# Loop changes in a nanobody modelled against a Dickeya NIPSNAP family protein

The starting design was a 121-residue nanobody (VHH) that could not be placed with confidence on its target, a NIPSNAP family protein from Dickeya. None of the binders described here was made or assayed, so structures and outcomes alike are predictions.

Target sequence: MMSVFQLRTYTLKTAAAASQYAEIWYRHIESLKLFHIATHGVFRPQENDRQVVALVSYADGVDIQATTLAYMSSDAFHADMAGFEMAMIENVEETQLVALPASPLQ

Starting design: QVQLQESGGGLVQAGGSLRLSCTTSGFTFPIYVDSWFRQAPGEEREFVGAIDSLNGSTDYADSVKGRFTISRDNAKNTFYLQMNSLKTEDTAVYYCARKEFGGFFRLLRVWGQGTQVTVSS

Folding the sequences together gives this model.
């Protein structure tokens, strides 16, 4: 069984919103575990202060669309997002990834 | 996919008021941002304001702050733009839009067809 990885890049309207969203990710790390989504890293690009980058994974065979819909509808997600203005999220890009043999992340 | 339809545009005298409606239908994800944009002839489409589905937070362009208000009626699947103290420079085609955070945050922006607002002096 092979995990499915996603590299996610969030672009925010302002640098302040990006900092706020980065701190929300401290809570997302834990709330995502309730939905069996593992976080492998959360990052700030050095050349773009309006972005937050996260690397996550799902177990093989998981219905990703159904799982993410359930997560985003959950009390845990809404608690994480308390006080955050969703209009500040301008764009979200995702790249689906499969680990290469011998990659440290599997 | 969600579908959007504007209504309520028309001709109004400067200083007057007008309320636009955007009715939504079809499938939608639980997290989204509803917005109004406008476009005058020969200009680029410009942001007017937005309201989110999470906590109802609003944001407005500086040019309309204090004059325009966005609200939402979830029972009617409709959001509104209340425009007060209208100026001739508010003349434009107004578009409603929805930005959905679906498919694990895949962003889709869907537009309505537009409704004309004309403010006469």
């Amino acid at each position: 069984m092979m995990s499915v990885f996603q590299l996610r890049t969030y672009t925010l309207k302002t640098a302040a919103a990006a900092s706020q969203y980065a701190e929300i990710w401290y809570r997302h790390i834990e709330s995502l575990k309730l939905f069996h989504i593992a976080t492998h890293g959360v990052f700030r690009p050095q050349e773009n202060d309006r972005q937050v980058v996260a690397l996550v994974s799902y177990a093989d065979g998981v219905d990703i669309q159904a799982t993410t819909l359930a997560y985003m509808s959950s009390d845990a997600f809404h608690a994480d997002m308390a006080g955050f203005e969703m209009a500040m999220i301008e764009n979200v890009e995702e790249t689906q990834l499969v680990a290469l043999p011998a990659s440290p992340l599997q | 996919q969600v579908q959007l339809q504007e209504s309520g545009g028309g001709l109004v005298q400067a200083g007057g008021s007008l309320r636009l409606s955007c009715t939504t239908s079809g499938f939608t994800f639980p997290i989204y941002v509803d917005s109004w944009f406008r476009q005058a002839p020969g200009e680029e489409r410009e942001f007017v304001g937005a309201i989110d589905s999470l906590n109802g937070s609003t944001d407005y362009a500086d040019s309309v702050k204090g004059r325009f208000t966005i609200s939402r009626d979830n029972a009617k699947n409709t959001f509104y733009l209340q425009m007060n103290s209208l100026k001739t420079e508010d003349t434009a085609v107004y578009y409603c839009a929805r930005k959905e955070f679906g498919g694990f945050f895949r962003l889709l922006r869907v537009w309505g067809q537009g409704t004309q607002v004309t403010v006469s002096s």

Residues are numbered sequentially along each chain, not by an antibody scheme. Each design was built from the best design so far and compared with it.

## The three binder loops

With L54S/F104W/L107Y, the binder was predicted to grip the target worse than the starting design. The changes put a small polar serine in place of a CDR2 leucine and enlarged two CDR3 side chains. Neither binder had a reliable pose, so contacts could not explain the decline, and the changes were dropped.

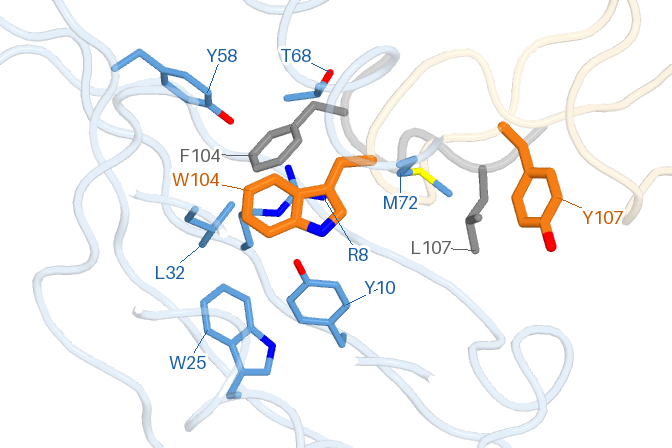
F104W and L107Y are shown with target residues including Arg8, Tyr10, Thr68 and Met72, with old side chains in gray, new ones in orange and target residues in blue. Dashes in these pictures mark polar contacts in a single prediction; the text follows the consensus of the predictions, so the two can differ.

Introducing N55S/S57P/K99F decreased the predicted affinity. In CDR2, an amide became a shorter hydroxyl side chain and a proline constrained the backbone, while CDR3 exchanged a positive charge for an aromatic ring. The placement stayed uncertain, and no one change could be blamed.

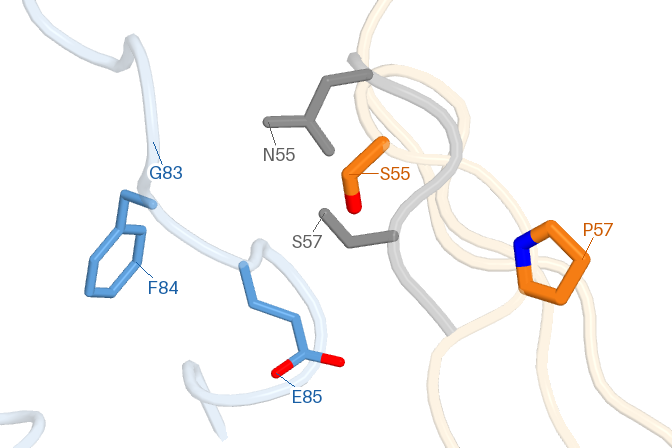
N55S and S57P are shown with target Gly83, Phe84 and Glu85.

The computed ranking of V33Q placed it below the starting design. A compact, branched hydrophobic residue in CDR1 became longer and polar. Valine appeared to suit the position better, although there was no dependable pose to show why.

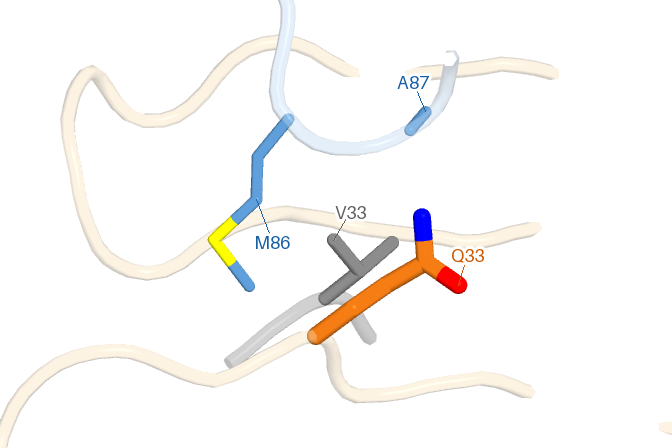
V33Q is shown with target Met86 and Ala87.

Under L54F, the predicted affinity barely moved. This CDR2 position stayed hydrophobic, and the larger ring brought neither an evident benefit nor a settled pose. The starting design was retained.

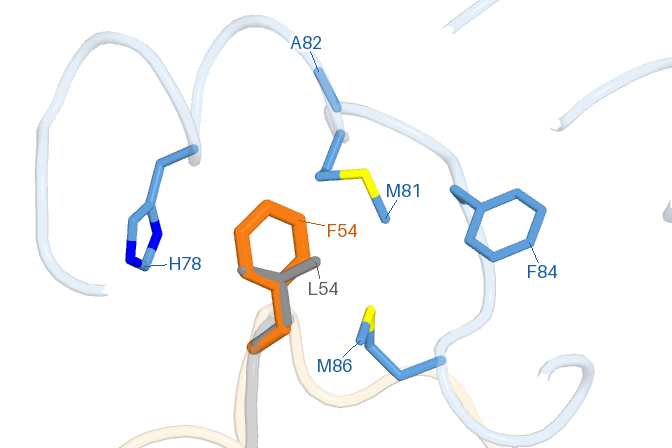
L54F is shown with target residues including His78, Met81 and Met86.

For S57I/F105Y, the predicted effect on binding was strongly favorable. The binder now had a defined position on the target. Ile57 in CDR2 lay against target Glu85, and Tyr105 in CDR3 made a backbone hydrogen bond to target Glu94, on a strand.

Isoleucine offers more nonpolar surface than serine and can rest against the methylene groups of a glutamate, which may have helped seat CDR2. The backbone bond did not reveal what the tyrosine hydroxyl added, and the gain could not be divided between the changes. Both were carried forward in the new best design so far.

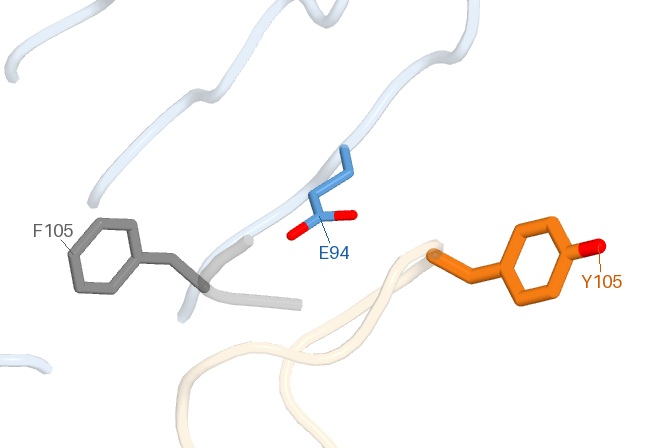
F105Y is shown with target Glu94, with the two binders superimposed.

## CDR1, CDR2 and the surface around target Met86

For P30M/D52M/I57H, the modelled binding verdict was strongly unfavorable. Beforehand, binder Pro30 had rested on target Leu69 and binder Ile57 on target Glu85. Binder Asp52 had both touched target Met86 and hydrogen-bonded to its backbone. Afterwards, the binder could no longer be placed reliably. Methionine is a poor substitute for a carboxylate as a hydrogen-bond acceptor, which offered one possible cause among the three changes.

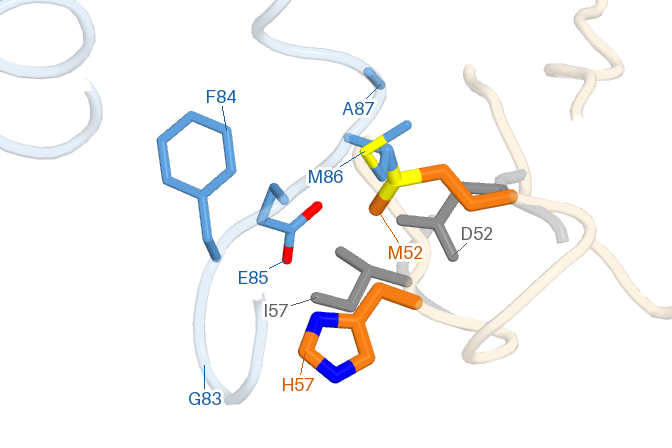
D52M and I57H are shown with the target segment from Gly83 to Ala87.

With P30Y/V33Y, the binder was expected to grip the target far worse. Two compact CDR1 residues became large aromatics: Pro30, which had met target Leu69, and Val33, which had fitted against target Met86 and Ala87. No well-defined pose remained. Crowding against these helical residues was plausible, though either tyrosine could have been responsible.

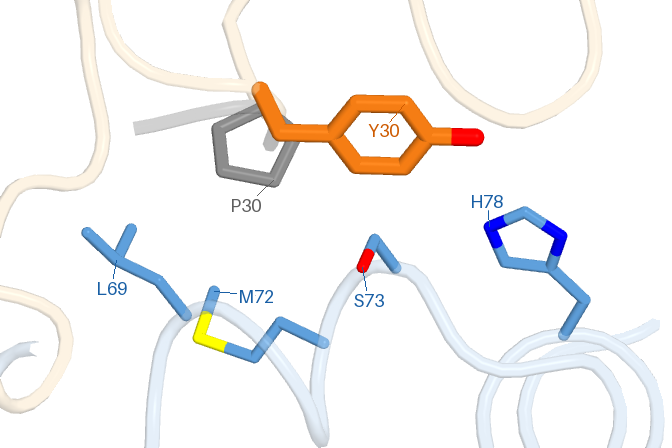
P30Y is shown with target Leu69, Met72, Ser73 and His78.

Introducing P30I/D52V/F104Y sharply decreased the predicted affinity. The pose became uncertain, and with it the contacts that binder Pro30 had made with target Leu69 and binder Phe104 with target Ile64 and Gln65. A valine side chain at position 52 could not reproduce the hydrogen bond to the target Met86 backbone. That fitted a need for aspartate, but both designs replacing Asp52 had also replaced Pro30, leaving their effects entangled.

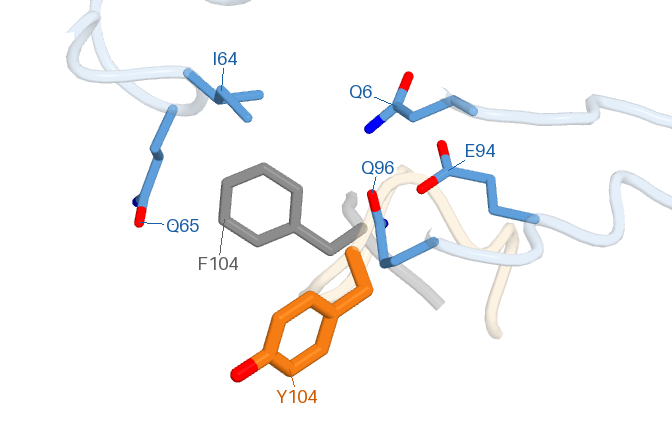
F104Y is overlaid on the earlier design's pose, with target residues including Ile64, Gln65 and Glu94.

The computed ranking of G56D placed it about level with the best design so far. Neither glycine nor aspartate at this CDR2 position kept a steady contact with the target. Elsewhere, binder Tyr105 gained packing against target Glu94, while binder Asp59 lost a salt bridge to target Lys13. These shifts may have offset each other, and the change was not kept.

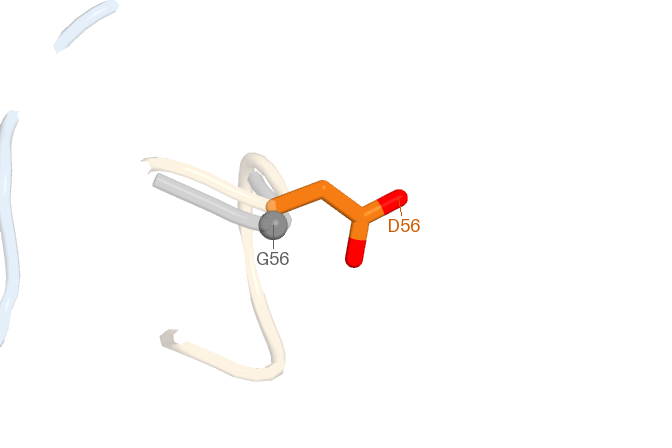
G56D is shown with no target residue close enough to be drawn.

Under F29Y/I31Y/L107W, the predicted affinity moved steeply downward. In CDR1, Phe29 had lain against target Gln65 and Leu69, and Ile31 against a hydrophobic cluster of target Met72, Phe77 and Met86. In CDR3, Leu107 had contacted target Asn91. The altered binder had no reliable placement. Each replacement added both size and a polar group, which closely packed sites may have been unable to accommodate.

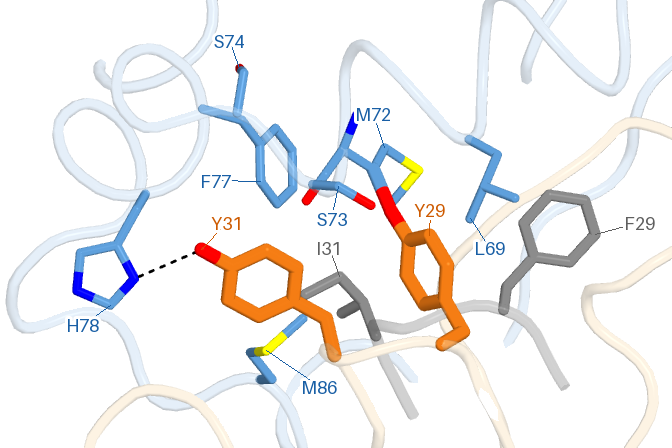
I31Y and F29Y are shown with target residues including Leu69, Met72, Phe77 and Met86.

V33E was evaluated alone, and the prediction for binding was strongly unfavorable. Valine's fit against target Met86 and Ala87 gave way to an undefined pose. A carboxylate is costly to bury against nonpolar side chains without a compensating partner. Together with V33Q, this suggested that the position favored a short hydrophobic residue over a longer polar one, charged or not. The S57I/F105Y design remained the best so far.

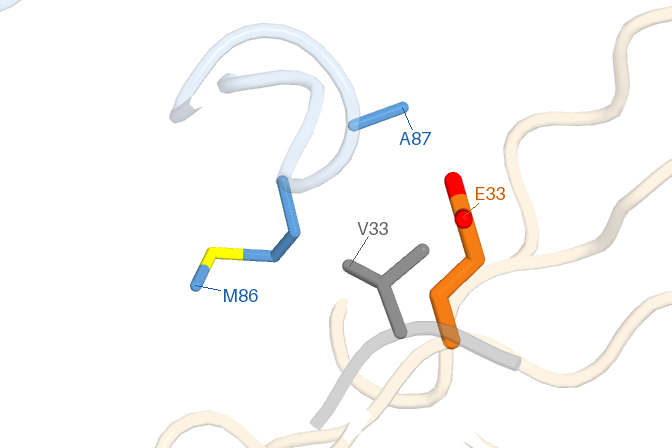
V33E is shown with target Met86 and Ala87.

## The CDR3 tip and the CDR2 turn

For F101W/F104N/Y105N, the computed binding verdict was unfavorable. Binder Trp101 kept phenylalanine's contacts with target Met86 and Ile89 and also reached Met72. Binder Asn104, however, only grazed target Gln6, Gln65, Thr68 and Glu94, where Phe104 had packed against Ile64 and Gln65. Binder Asn105 lost the backbone bond to target Glu94 and merely brushed Arg8, Tyr10, Thr68, Met72 and Val92. Exchanging two rings for small amides probably loosened the loop more than the tryptophan could offset.

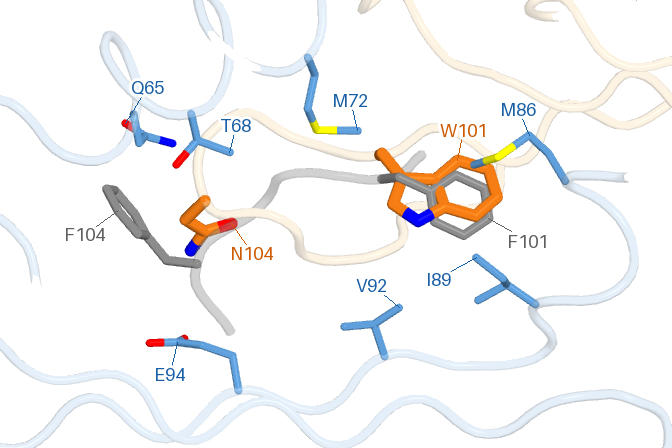
F101W and F104N are shown with target residues including Gln65, Met72, Met86 and Ile89.

With G102P/F104P/R109K, the binder was predicted to grip the target better. Binder position 104 changed partners: phenylalanine had contacted target Ile64 and Gln65, whereas proline sat against target Arg8, Thr68 and Met72 and made a backbone hydrogen bond to Tyr10. Binder Pro102 only skimmed target Leu69, as glycine had skimmed Thr68 and Met72. Binder Lys109 lightly touched target Glu90, where arginine had no lasting contact.

New packing also appeared between binder Ile57 and target Gly83, binder Asp59 and target Glu85, and binder Tyr105 and target Gln6. Proline restricts backbone rotation, so the two prolines may have held CDR3 in a shape matching the target's helix and strands, although no change was isolated. All three were carried forward.

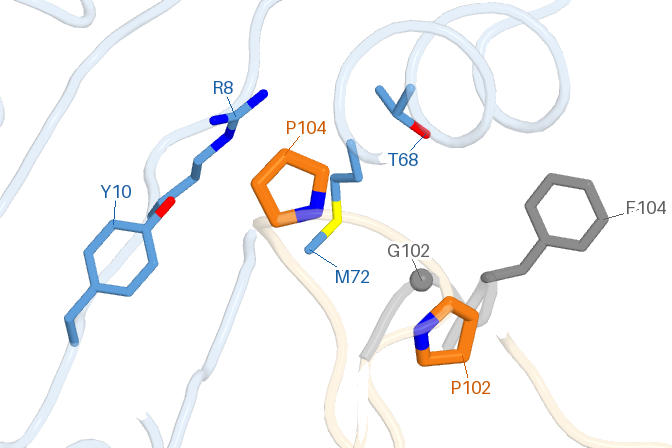
F104P and G102P are shown with target Arg8, Tyr10, Thr68 and Met72, with the two binders superimposed.

Introducing D52I/N55F/G103W greatly decreased the modelled affinity. Binder Asp52 had hydrogen-bonded to the backbone of target Met86, and binder Asn55 to that of target Met81 and Phe84. Binder Gly103 had just reached target Thr68 and Met72. The new design lacked a trustworthy pose. Its hydrophobic CDR2 side chains could not supply those bonds, and tryptophan may also have been too large for the space beside the helix.

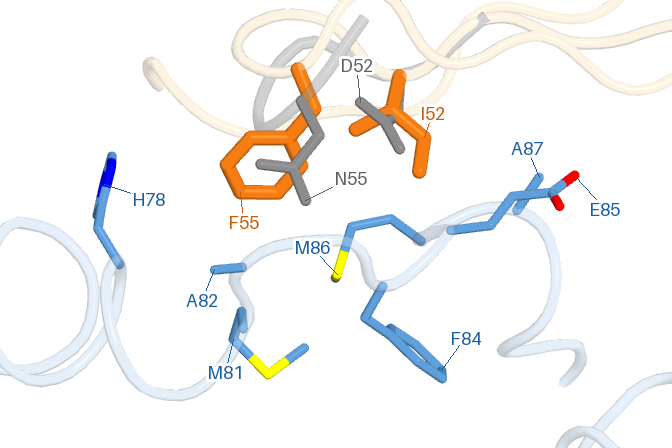
N55F and D52I are overlaid on the earlier design's pose, with target residues including Met81, Phe84 and Met86.

G56D, now added to the design carrying Pro102 and Pro104, ranked below the best design so far in predicted binding. Position 56 again had no stable target contact before or after the change, so the contacts did not explain the decline.

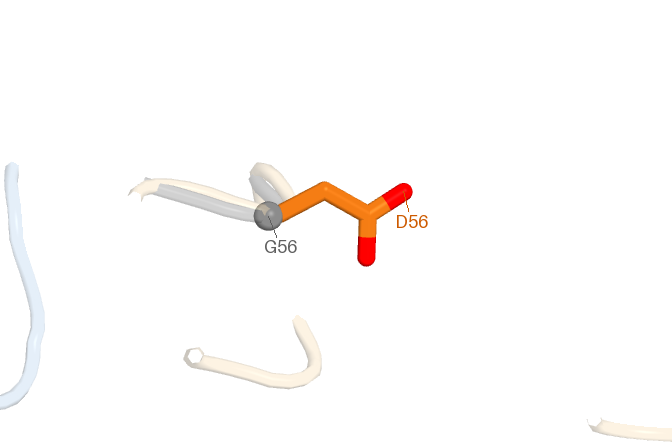
G56D is shown in CDR2, with no target residue near enough to appear.

Under G103S, the predicted affinity moved upward. Serine, like glycine, made only glancing contact with target Thr68 and Met72, and binder Pro104 lost its packing against target Arg8. The contacts therefore did not account for the gain. Serine allows fewer backbone conformations than glycine and may have steadied the loop between the two prolines. The change was carried forward.

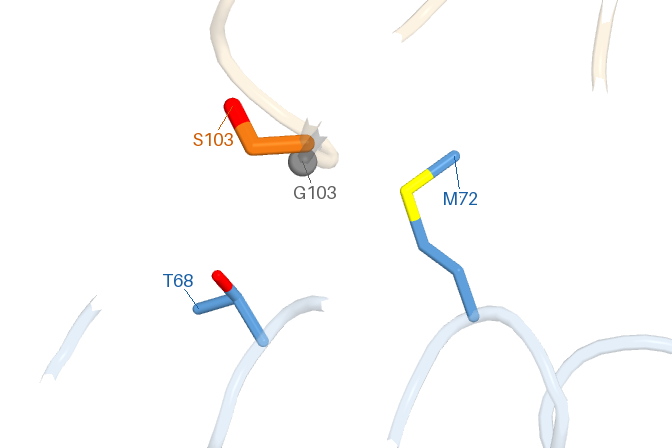
G103S is shown with target Thr68 and Met72.

For V33F/Y105Q, the computed effect on binding was strongly unfavorable. Binder Tyr105 had by now been nestled among target Gln6, Arg8, Ile64, Thr68 and Glu94, spanning strands and a helix, while binder Val33 still met target Met86 and Ala87. After the changes, the placement was unresolved. Glutamine lacks tyrosine's broad, flat face, and phenylalanine may have crowded position 33, so either change could have caused the loss.

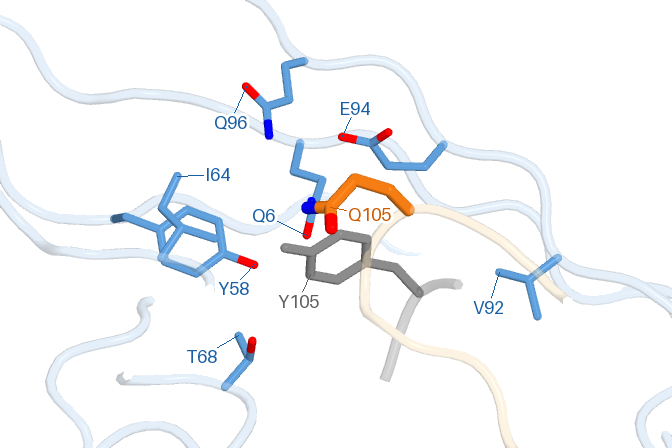
Y105Q is overlaid on the earlier design's pose, with target residues including Gln6, Ile64, Thr68 and Glu94.

The predicted verdict on F101L/Y105W was strongly unfavorable. Binder Phe101 had covered target Met86 and Ile89, and binder Tyr105 had occupied its site between helix and strands. Although both replacements offered ample nonpolar surface, no dependable pose remained. Shape therefore seemed to matter: leucine may have underfilled one site, or tryptophan overfilled the other.

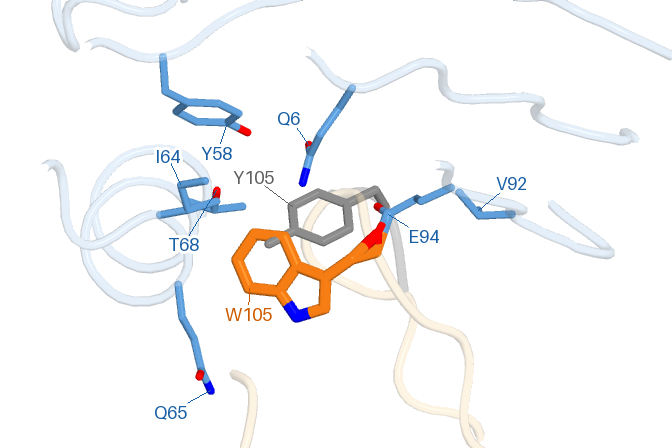
Y105W is shown with target residues including Gln6, Tyr58, Ile64, Thr68 and Glu94.

With G56D added to the Ser103 design, the binder was predicted to grip the target about as well as before. Neither residue at position 56 engaged the target consistently. Aspartate had brought no gain in any background, and glycine was retained.

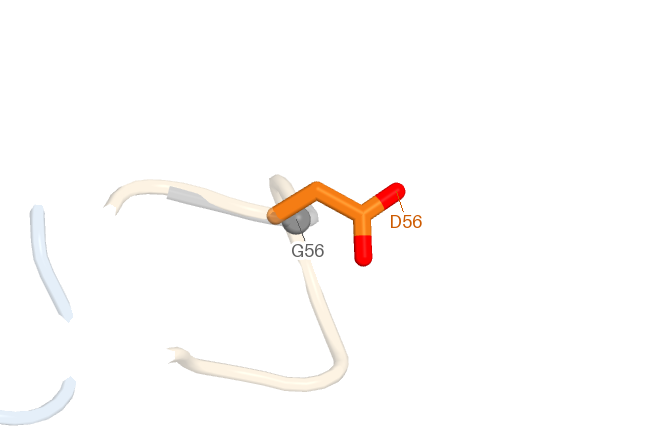
G56D is shown on the binder, with no target residue within drawing distance.

## The whole interface

The best design overall carried S57I/G102P/G103S/F104P/F105Y/R109K. It ranked far above the starting design in predicted binding, and its interface was modelled with confidence.

Final design: QVQLQESGGGLVQAGGSLRLSCTTSGFTFPIYVDSWFRQAPGEEREFVGAIDSLNGITDYADSVKGRFTISRDNAKNTFYLQMNSLKTEDTAVYYCARKEFPSPYRLLKVWGQGTQVTVSS

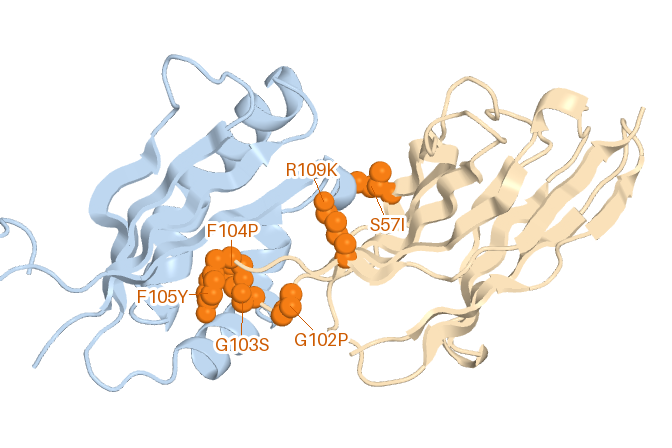
The final complex is shown with the target in pale blue, the binder in pale orange and the side chains that differ from the start as orange spheres.

The predictions favored hydrophobic side chains of matched size around target Met86. Binder Val33, Leu54 and Phe101 all converged on that residue, while binder Ile31 covered target Met72 and Phe77 nearby. The evidence for a compact nonpolar residue was clearest at position 33, where glutamine and glutamate each lowered predicted binding on their own.

Along the exposed target backbone from Met81 to Ile89, the favored design supplied hydrogen-bonding side chains: binder Asp52, Asn55 and Lys99. Every design that made one of these hydrophobic fared worse, though always alongside other changes. Binder Ile57 added nonpolar cover over the target loop from Gly83 to Glu85. Binder Asp59 lay close to the like-charged target Glu85, a possible liability that was not tested.

In CDR3, the predictions favored a constrained Pro102, Ser103 and Pro104 segment beside target Thr68 and Met72, with a backbone bond to target Tyr10. Binder Tyr105 then bridged helix and strands, and binder Leu107 rested on target Asn91 and Val92. The predictions argued against longer polar residues at position 33 and gave no support to aspartate at 56. Less directly, because the changes came in groups, they argued for avoiding added bulk in CDR1, hydrophobic replacements for the backbone-binding residues, and amides or tryptophan in place of Tyr105.